# Mutating a nanobody against an Acidobacteriota STAS domain-containing protein

The target was a STAS domain-containing protein from Acidobacteriota: MLTIGKRFEEAGAVTLSLAGKFSGGCIGELRRAIDAARRKHQQVVIDLGEVTLIDRPCLQFLADQIRRDIKLVNCPEYIQPWICRESSG

Starting nanobody, numbered sequentially rather than by an antibody scheme: QVKLEESGGGLVQAGGSLRLSCAASGSISGINEVGWFRQAPGKEREFVADIEISTGRAYYADSVKGRFTIYRDNYKNTVYLQMNSLKPEDTAVYYCNAWDDENVEEYWGQGTQVTVSS

The two are predicted to dock like this:
Amino acid sequence: MLTIGKRFEEAGAVTLSLAGKFSGGCIGELRRAIDAARRKHQQVVIDLGEVTLIDRPCLQFLADQIRRDIKLVNCPEYIQPWICRESSG
Amino acid sequence: QVKLEESGGGLVQAGGSLRLSCAASGSISGINEVGWFRQAPGKEREFVADIEISTGRAYYADSVKGRFTIYRDNYKNTVYLQMNSLKPEDTAVYYCNAWDDENVEEYWGQGTQVTVSS
């Protein structure tokens, strides 16, 4: 199960902290949170530090969001090569 | 279920002031952001202001910064937008917006008209 926490940062940024399993069924919730923040012209940062599992559809979703100016922090080592490859392609 | 009810809109002369209210009711325990958007005829809906309920921290679109103030009532489930030094460009339907942290959901009011004449 994925938990999404939200925290306001300085300079109009918002951090979405993900915890648990990020699987395809959870993309909808994350998309709603991202879209709401974007409507408010907030810079979105996604914190992956507490994520225990990510499947391929979710990796693709994150790569798509990076192309749309979303920042990722605390990426687990096992996904960093995937994220770089997806975002550069 | 969350309901948002806006009030306080109307007609005002340029340079004047209005205060909008957004009253929230229903299952509101997870609501931690309330804000305002506006939509002028023929334009896309645009962000105006937002407040984080738990902290009272607010932020504003550049076009209204210094003229508008968003704040919450400590005893009611109501958020206000004080609009000062109004310009004809502020004419729009103003919509209240709320974000529920628990359910990861967004809610909208039906809107209130603000018209600023020159």

Every structure and binding outcome here came from computation, not experiment.

## E52→D/R57→G

The first variant changed two residues in the nanobody's CDR2. E52 had rested against target F8, and R57 had hydrogen-bonded to that residue's backbone.

The variant scored far below the starting design and could not be placed reliably on the target. Shortening both side chains may have removed support around F8, but their effects could not be separated.

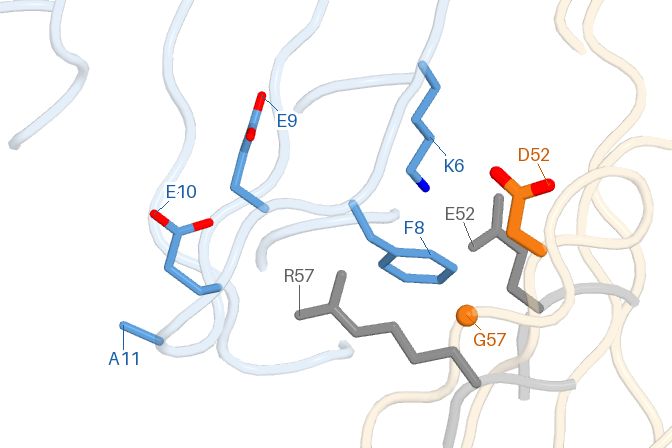
E52→D/R57→G near target K6, F8 and E9, with old side chains in gray, new ones in orange and target residues in blue. Here and below, any dashes link polar atoms that lie close in one sampled model; some don't hold up in repeat predictions, and the text doesn't count them.

## W99→V

Valine replaced W99 in CDR3, whose rings had lain against R32, A33 and A36 on a target helix.

Predicted binding was much weaker, and the binding pose became uncertain. Valine is also hydrophobic, but it was probably too small to cover the surface left open by the two alanines.

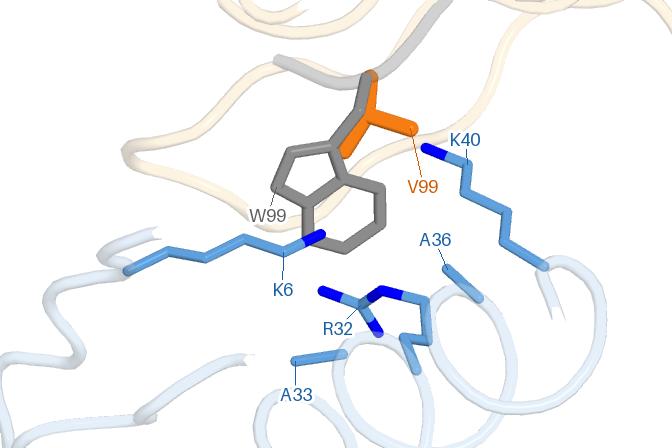
W99→V, overlaid on the earlier pose, beside target R32, A33 and A36.

## E52→F/E106→R

This variant put phenylalanine at position 52, next to target F8, and reversed the charge of E106 in CDR3, which had formed a salt bridge with target R39.

Predicted affinity decreased sharply, and no dependable complex emerged. Repulsion between the two arginines was a plausible cause, although the bulkier F52 could also have contributed.

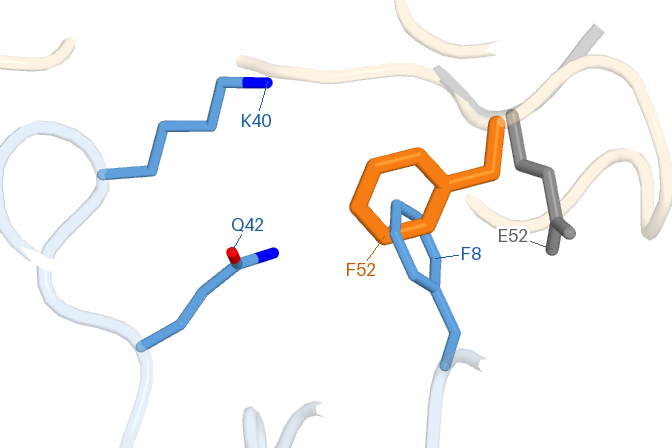
E52→F, overlaid on the earlier pose, near target F8, K40 and Q42.

## R57→A

Binder R57, the hydrogen-bond partner of the target's F8 backbone, was trimmed to alanine.

The mutation was predicted to impair binding, so the starting design remained the best so far. A57 made no consistent contact with the target, presumably because a methyl group could neither span the gap nor donate a hydrogen bond.

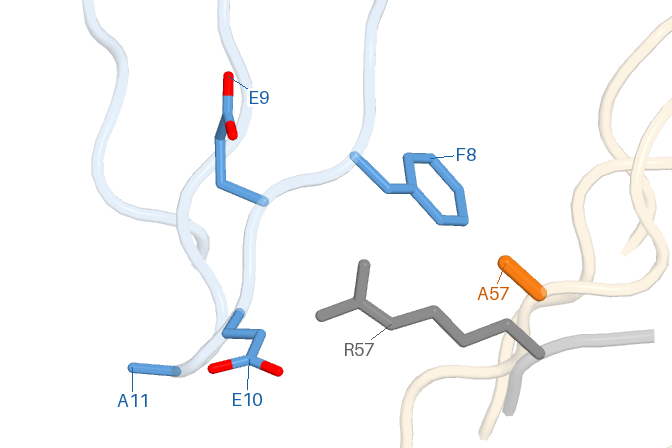
R57→A beside target F8, E9, E10 and A11.

## Y59→I

Isoleucine replaced Y59 in CDR2. The tyrosine had touched target F8, K40 and Q42 and had hydrogen-bonded to Q42.

This variant scored above the starting design and became the best design so far. I59 kept only a packing contact with Q42. Elsewhere, binder F47 gained contact with target H41, and binder W99 with target K6, while packing was lost between binder E33 and target K6 and between binder F37 and target K40. The smaller side chain may have let the surfaces settle together differently. Subsequent variants carried I59.

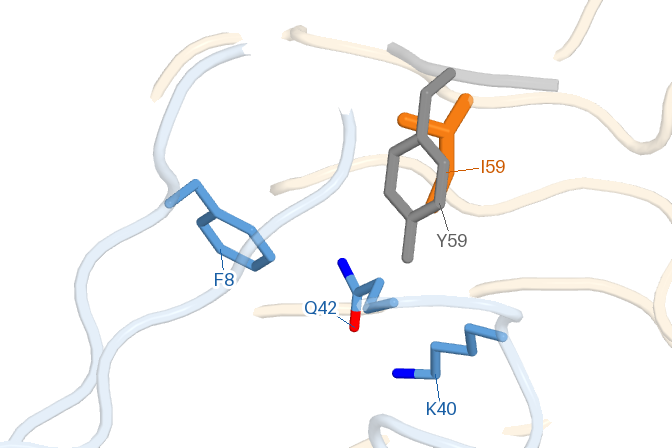
Y59→I among target F8, K40 and Q42.

## E106→S

Serine took the place of binder E106, the salt-bridge partner of target R39.

Predicted binding was far weaker than for the best design so far, with no reliable pose. Short and neutral, serine probably lacked both the reach and the charge to hold the arginine.

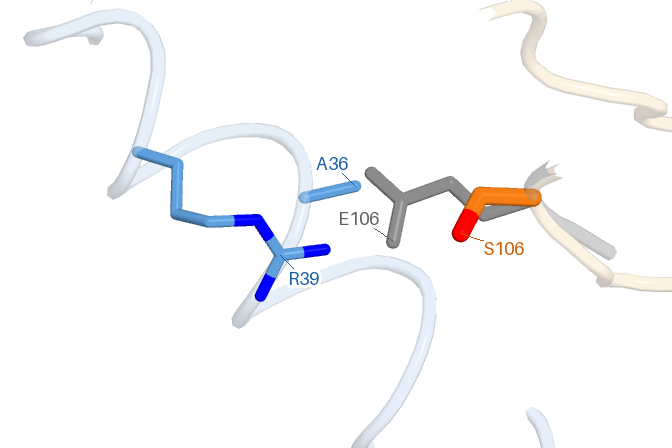
E106→S, overlaid on the earlier pose, near target A36 and R39.

## N97→M

N97, at the base of CDR3, had only grazed target K40 and was changed to methionine.

The variant scored far below the best design so far. M97 had no persistent target contact, and the contacts did not explain so large a drop. A longer, nonpolar side chain may have fitted poorly near the lysine's charge.

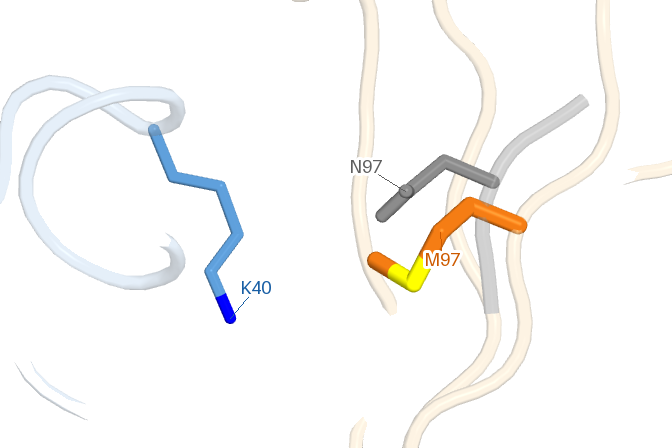
N97→M next to target K40.

## R57→G

In the I59 design, binder R57 made only glancing contact with target F8. Here it alone was mutated to glycine.

Predicted affinity decreased. G57 did not engage the target steadily, and binder F47 lost its contact with target H41. As the alanine variant had also suggested, arginine may have helped steady this edge of the interface.

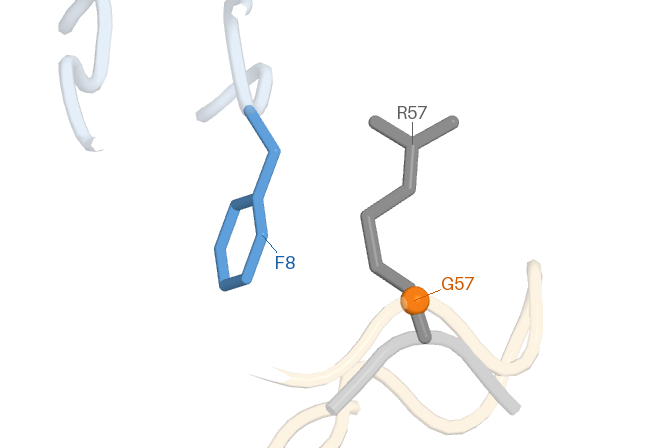
R57→G beside target F8.

## E33→D/E52→H

Aspartate replaced E33 in CDR1, and histidine replaced E52 in CDR2. Both glutamates had touched target F8, and E33 had also formed salt bridges with target K6 and K40.

The pair was predicted to impair binding severely, leaving the nanobody's placement in doubt. Aspartate kept the charge but may have been too short to reach both lysines. The histidine's share of the effect was unknown.

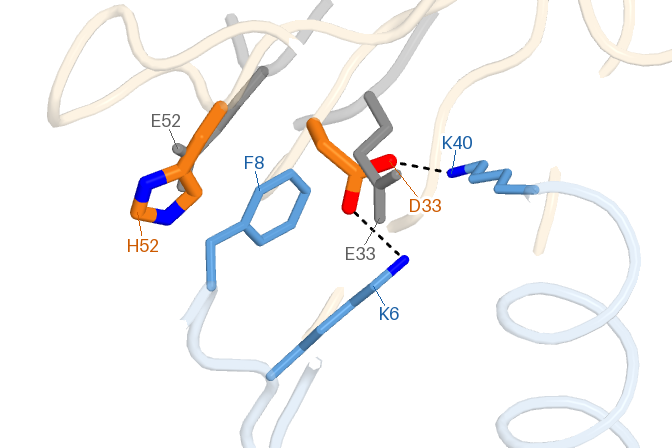
E33→D/E52→H with target K6, F8 and K40.

## E52→L

Binder E52, which lay against target F8, was changed to leucine on its own.

The variant scored below the best design so far. L52 still touched F8, and binder E33, F37 and R57 gained packing against target K6, K40 and F8, respectively. However, binder F47 and I59 lost contact with target H41 and Q42. Leucine would ordinarily suit an aromatic neighbor, but the accompanying rearrangement may have cost more than it gained.

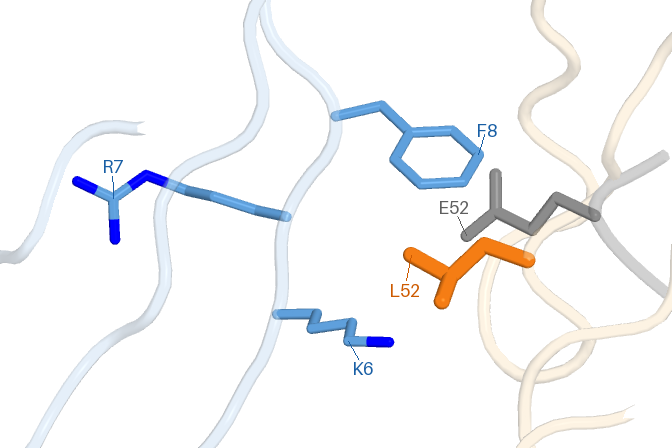
E52→L near target K6, R7 and F8.

## E106→Y

Tyrosine was substituted for binder E106, which had paired with target R39.

Predicted affinity decreased steeply, and the modelled pose was unreliable. An aromatic ring can stack against arginine, but here it apparently could not stand in for the salt bridge.

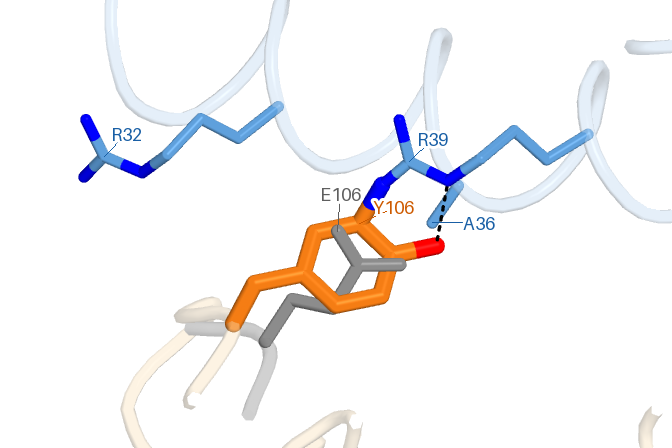
E106→Y alongside target R32, A36 and R39.

## D101→R

D101 in CDR3, which had lightly brushed target I4 and K6, became arginine.

The variant scored far below the best design so far and had no well-defined position on the target. A long, positive side chain may have been repelled by K6, since charges can interact even with little direct contact.

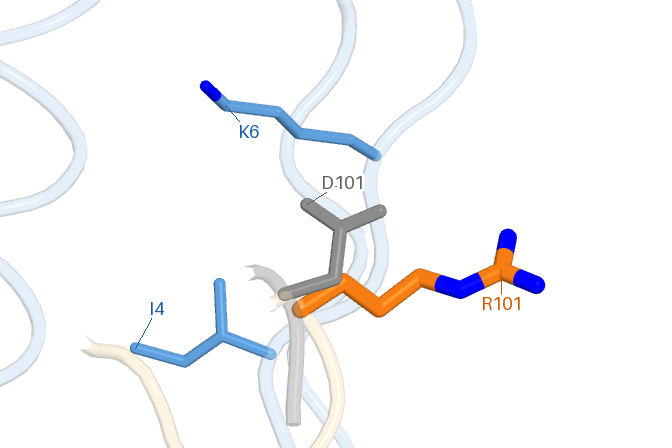
D101→R near target I4 and K6.

## E106→Q

Binder E106 was changed to glutamine, which kept roughly the same size and shape opposite target R39 but carried no charge.

Predicted binding was much weaker, with no trustworthy pose. Together with the serine and tyrosine variants, this close substitution pointed to negative charge as the important property at position 106.

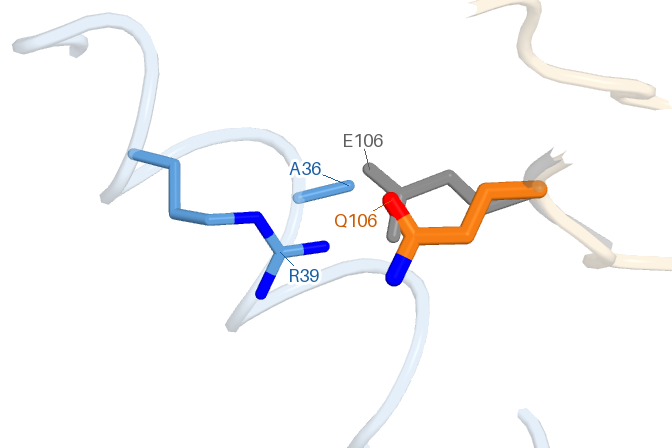
E106→Q, overlaid on the earlier pose, beside target A36 and R39.

## E33→T

Threonine replaced binder E33, which had bridged target K6 and K40 while touching F8.

The mutation was predicted to impair binding greatly, and the complex could not be modelled with confidence. A short, uncharged side chain could preserve neither salt bridge, which likely accounted for the loss.

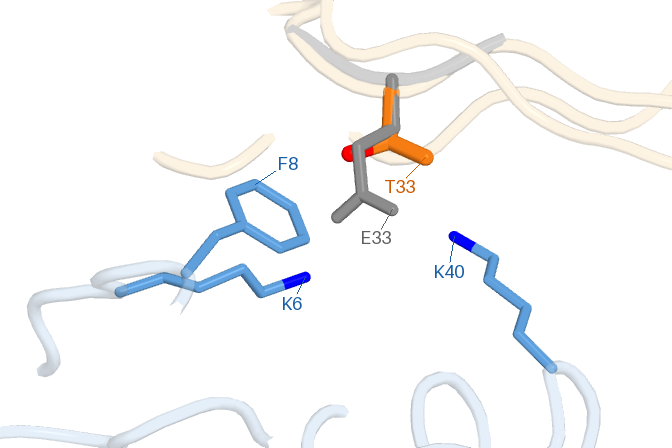
E33→T, overlaid on the earlier pose, with target K6, F8 and K40.

## D50→E

D50 in CDR2 had sat against target K40 and formed a salt bridge with it. Glutamate lengthened this side chain by one methylene group.

The variant scored far below the best design so far. E50 nevertheless kept both interactions with K40, while binder E33 gained packing against target K6 and binder F47 lost contact with target H41. These modest changes did not explain the size of the drop, though the longer acid may have needed a strained conformation to pair with the lysine.

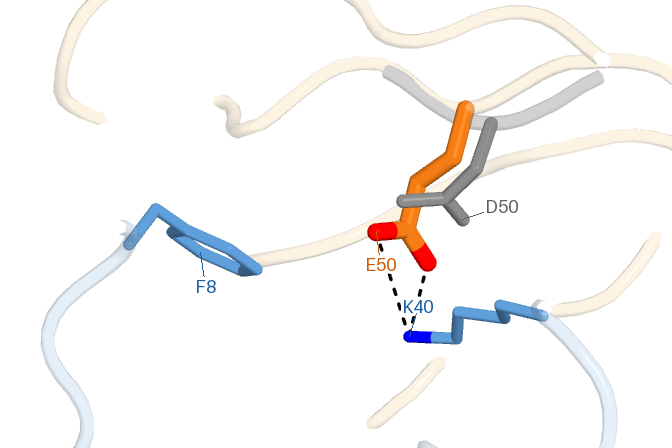
D50→E beside target F8 and K40.

## D50→Y/E52→V

Two acidic CDR2 residues changed together. Tyrosine replaced D50, the salt-bridge partner of target K40, and valine replaced E52, the neighbor of target F8.

Predicted binding was stronger, making this the best design so far, and both mutations were carried forward with I59. Y50 lay against target K40 and Q42 and hydrogen-bonded to Q42, while V52 maintained contact with F8. Binder E33 gained a hydrogen bond to target Q42, and binder F37 again touched target K40. Binder I59 and W99 lost their contacts with target Q42 and K6, respectively.

The new packing and hydrogen bonds may have outweighed the lost salt bridge, especially as E33 still offered K40 a negative charge. Neither mutation was tested alone, so the gain belonged to the pair.

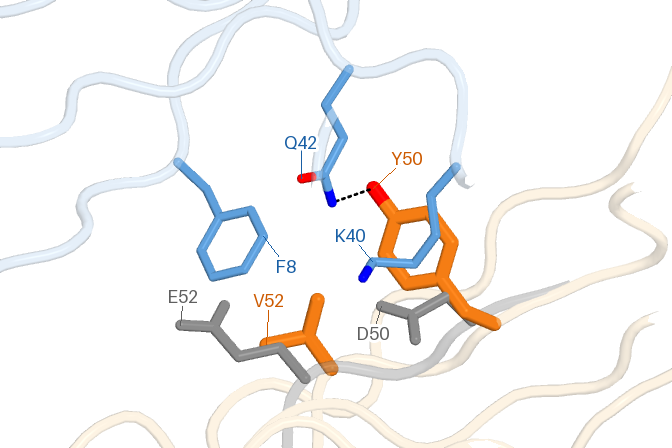
D50→Y/E52→V among target F8, K40 and Q42.

## V104→L

Leucine replaced V104 in CDR3, which had touched target E29 and used its backbone to hydrogen-bond to target R32.

Predicted affinity was essentially unchanged, and V104 was retained. L104 kept both interactions and also reached target I4, but that extra contact brought no evident benefit. The swap may have been tolerated because the hydrogen bond came from the backbone.

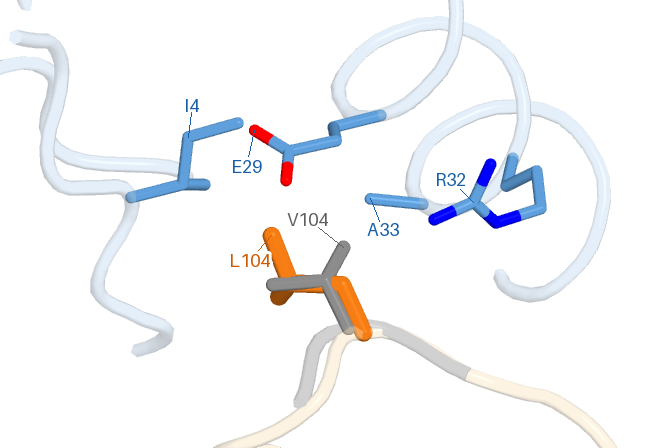
V104→L near target I4, E29 and R32.

## The final design: D50→Y/E52→V/Y59→I

The best design overall had this sequence: QVKLEESGGGLVQAGGSLRLSCAASGSISGINEVGWFRQAPGKEREFVAYIVISTGRAIYADSVKGRFTIYRDNYKNTVYLQMNSLKPEDTAVYYCNAWDDENVEEYWGQGTQVTVSS

It scored far above the starting design, and its interface was predicted with moderate confidence.

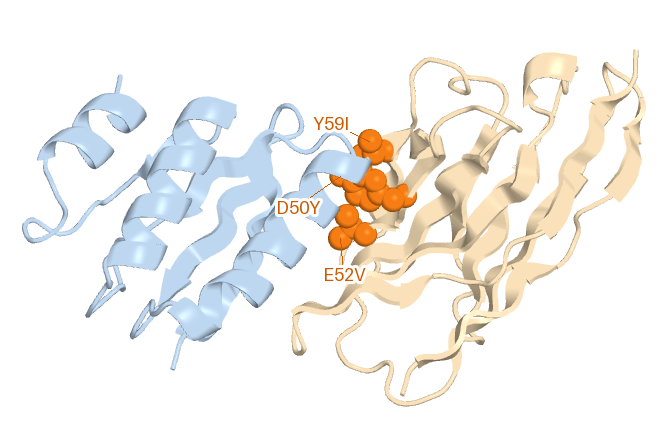
The whole final complex, with the target in pale blue, the binder in pale orange and the side chains from D50→Y/E52→V/Y59→I as orange spheres.

## What the predictions favored for this target

The predictions favored acidic side chains opposite the target's lysines and arginines. Binder E33 paired with target K6 and K40, and binder E106 with target R39, and every variant that replaced either scored far lower. Binder E105 paired with target R32 but was never varied.

Aromatic residues supplied much of the packing. Binder W99 covered the target helix at R32, A33 and A36, where a broad side chain appeared necessary. Framework residues F37 and F47, also never varied, lay against target R39 to H41. In CDR2, the preferred combination was tyrosine at 50 against target K40 and Q42, valine at 52 against target F8, and isoleucine at 59, although I59 had lost its direct contact by the end. Binder position 104 accepted either valine or leucine.

The predictions argued against removing the charge at binder positions 33 or 106, shrinking W99 or R57, or introducing M97, R101, E50 or L52. Chemical similarity and sparse contact were both poor guides to a safe mutation: D50→E kept its salt bridge, and N97 and D101 had scarcely met the target, yet each of these changes greatly weakened predicted binding.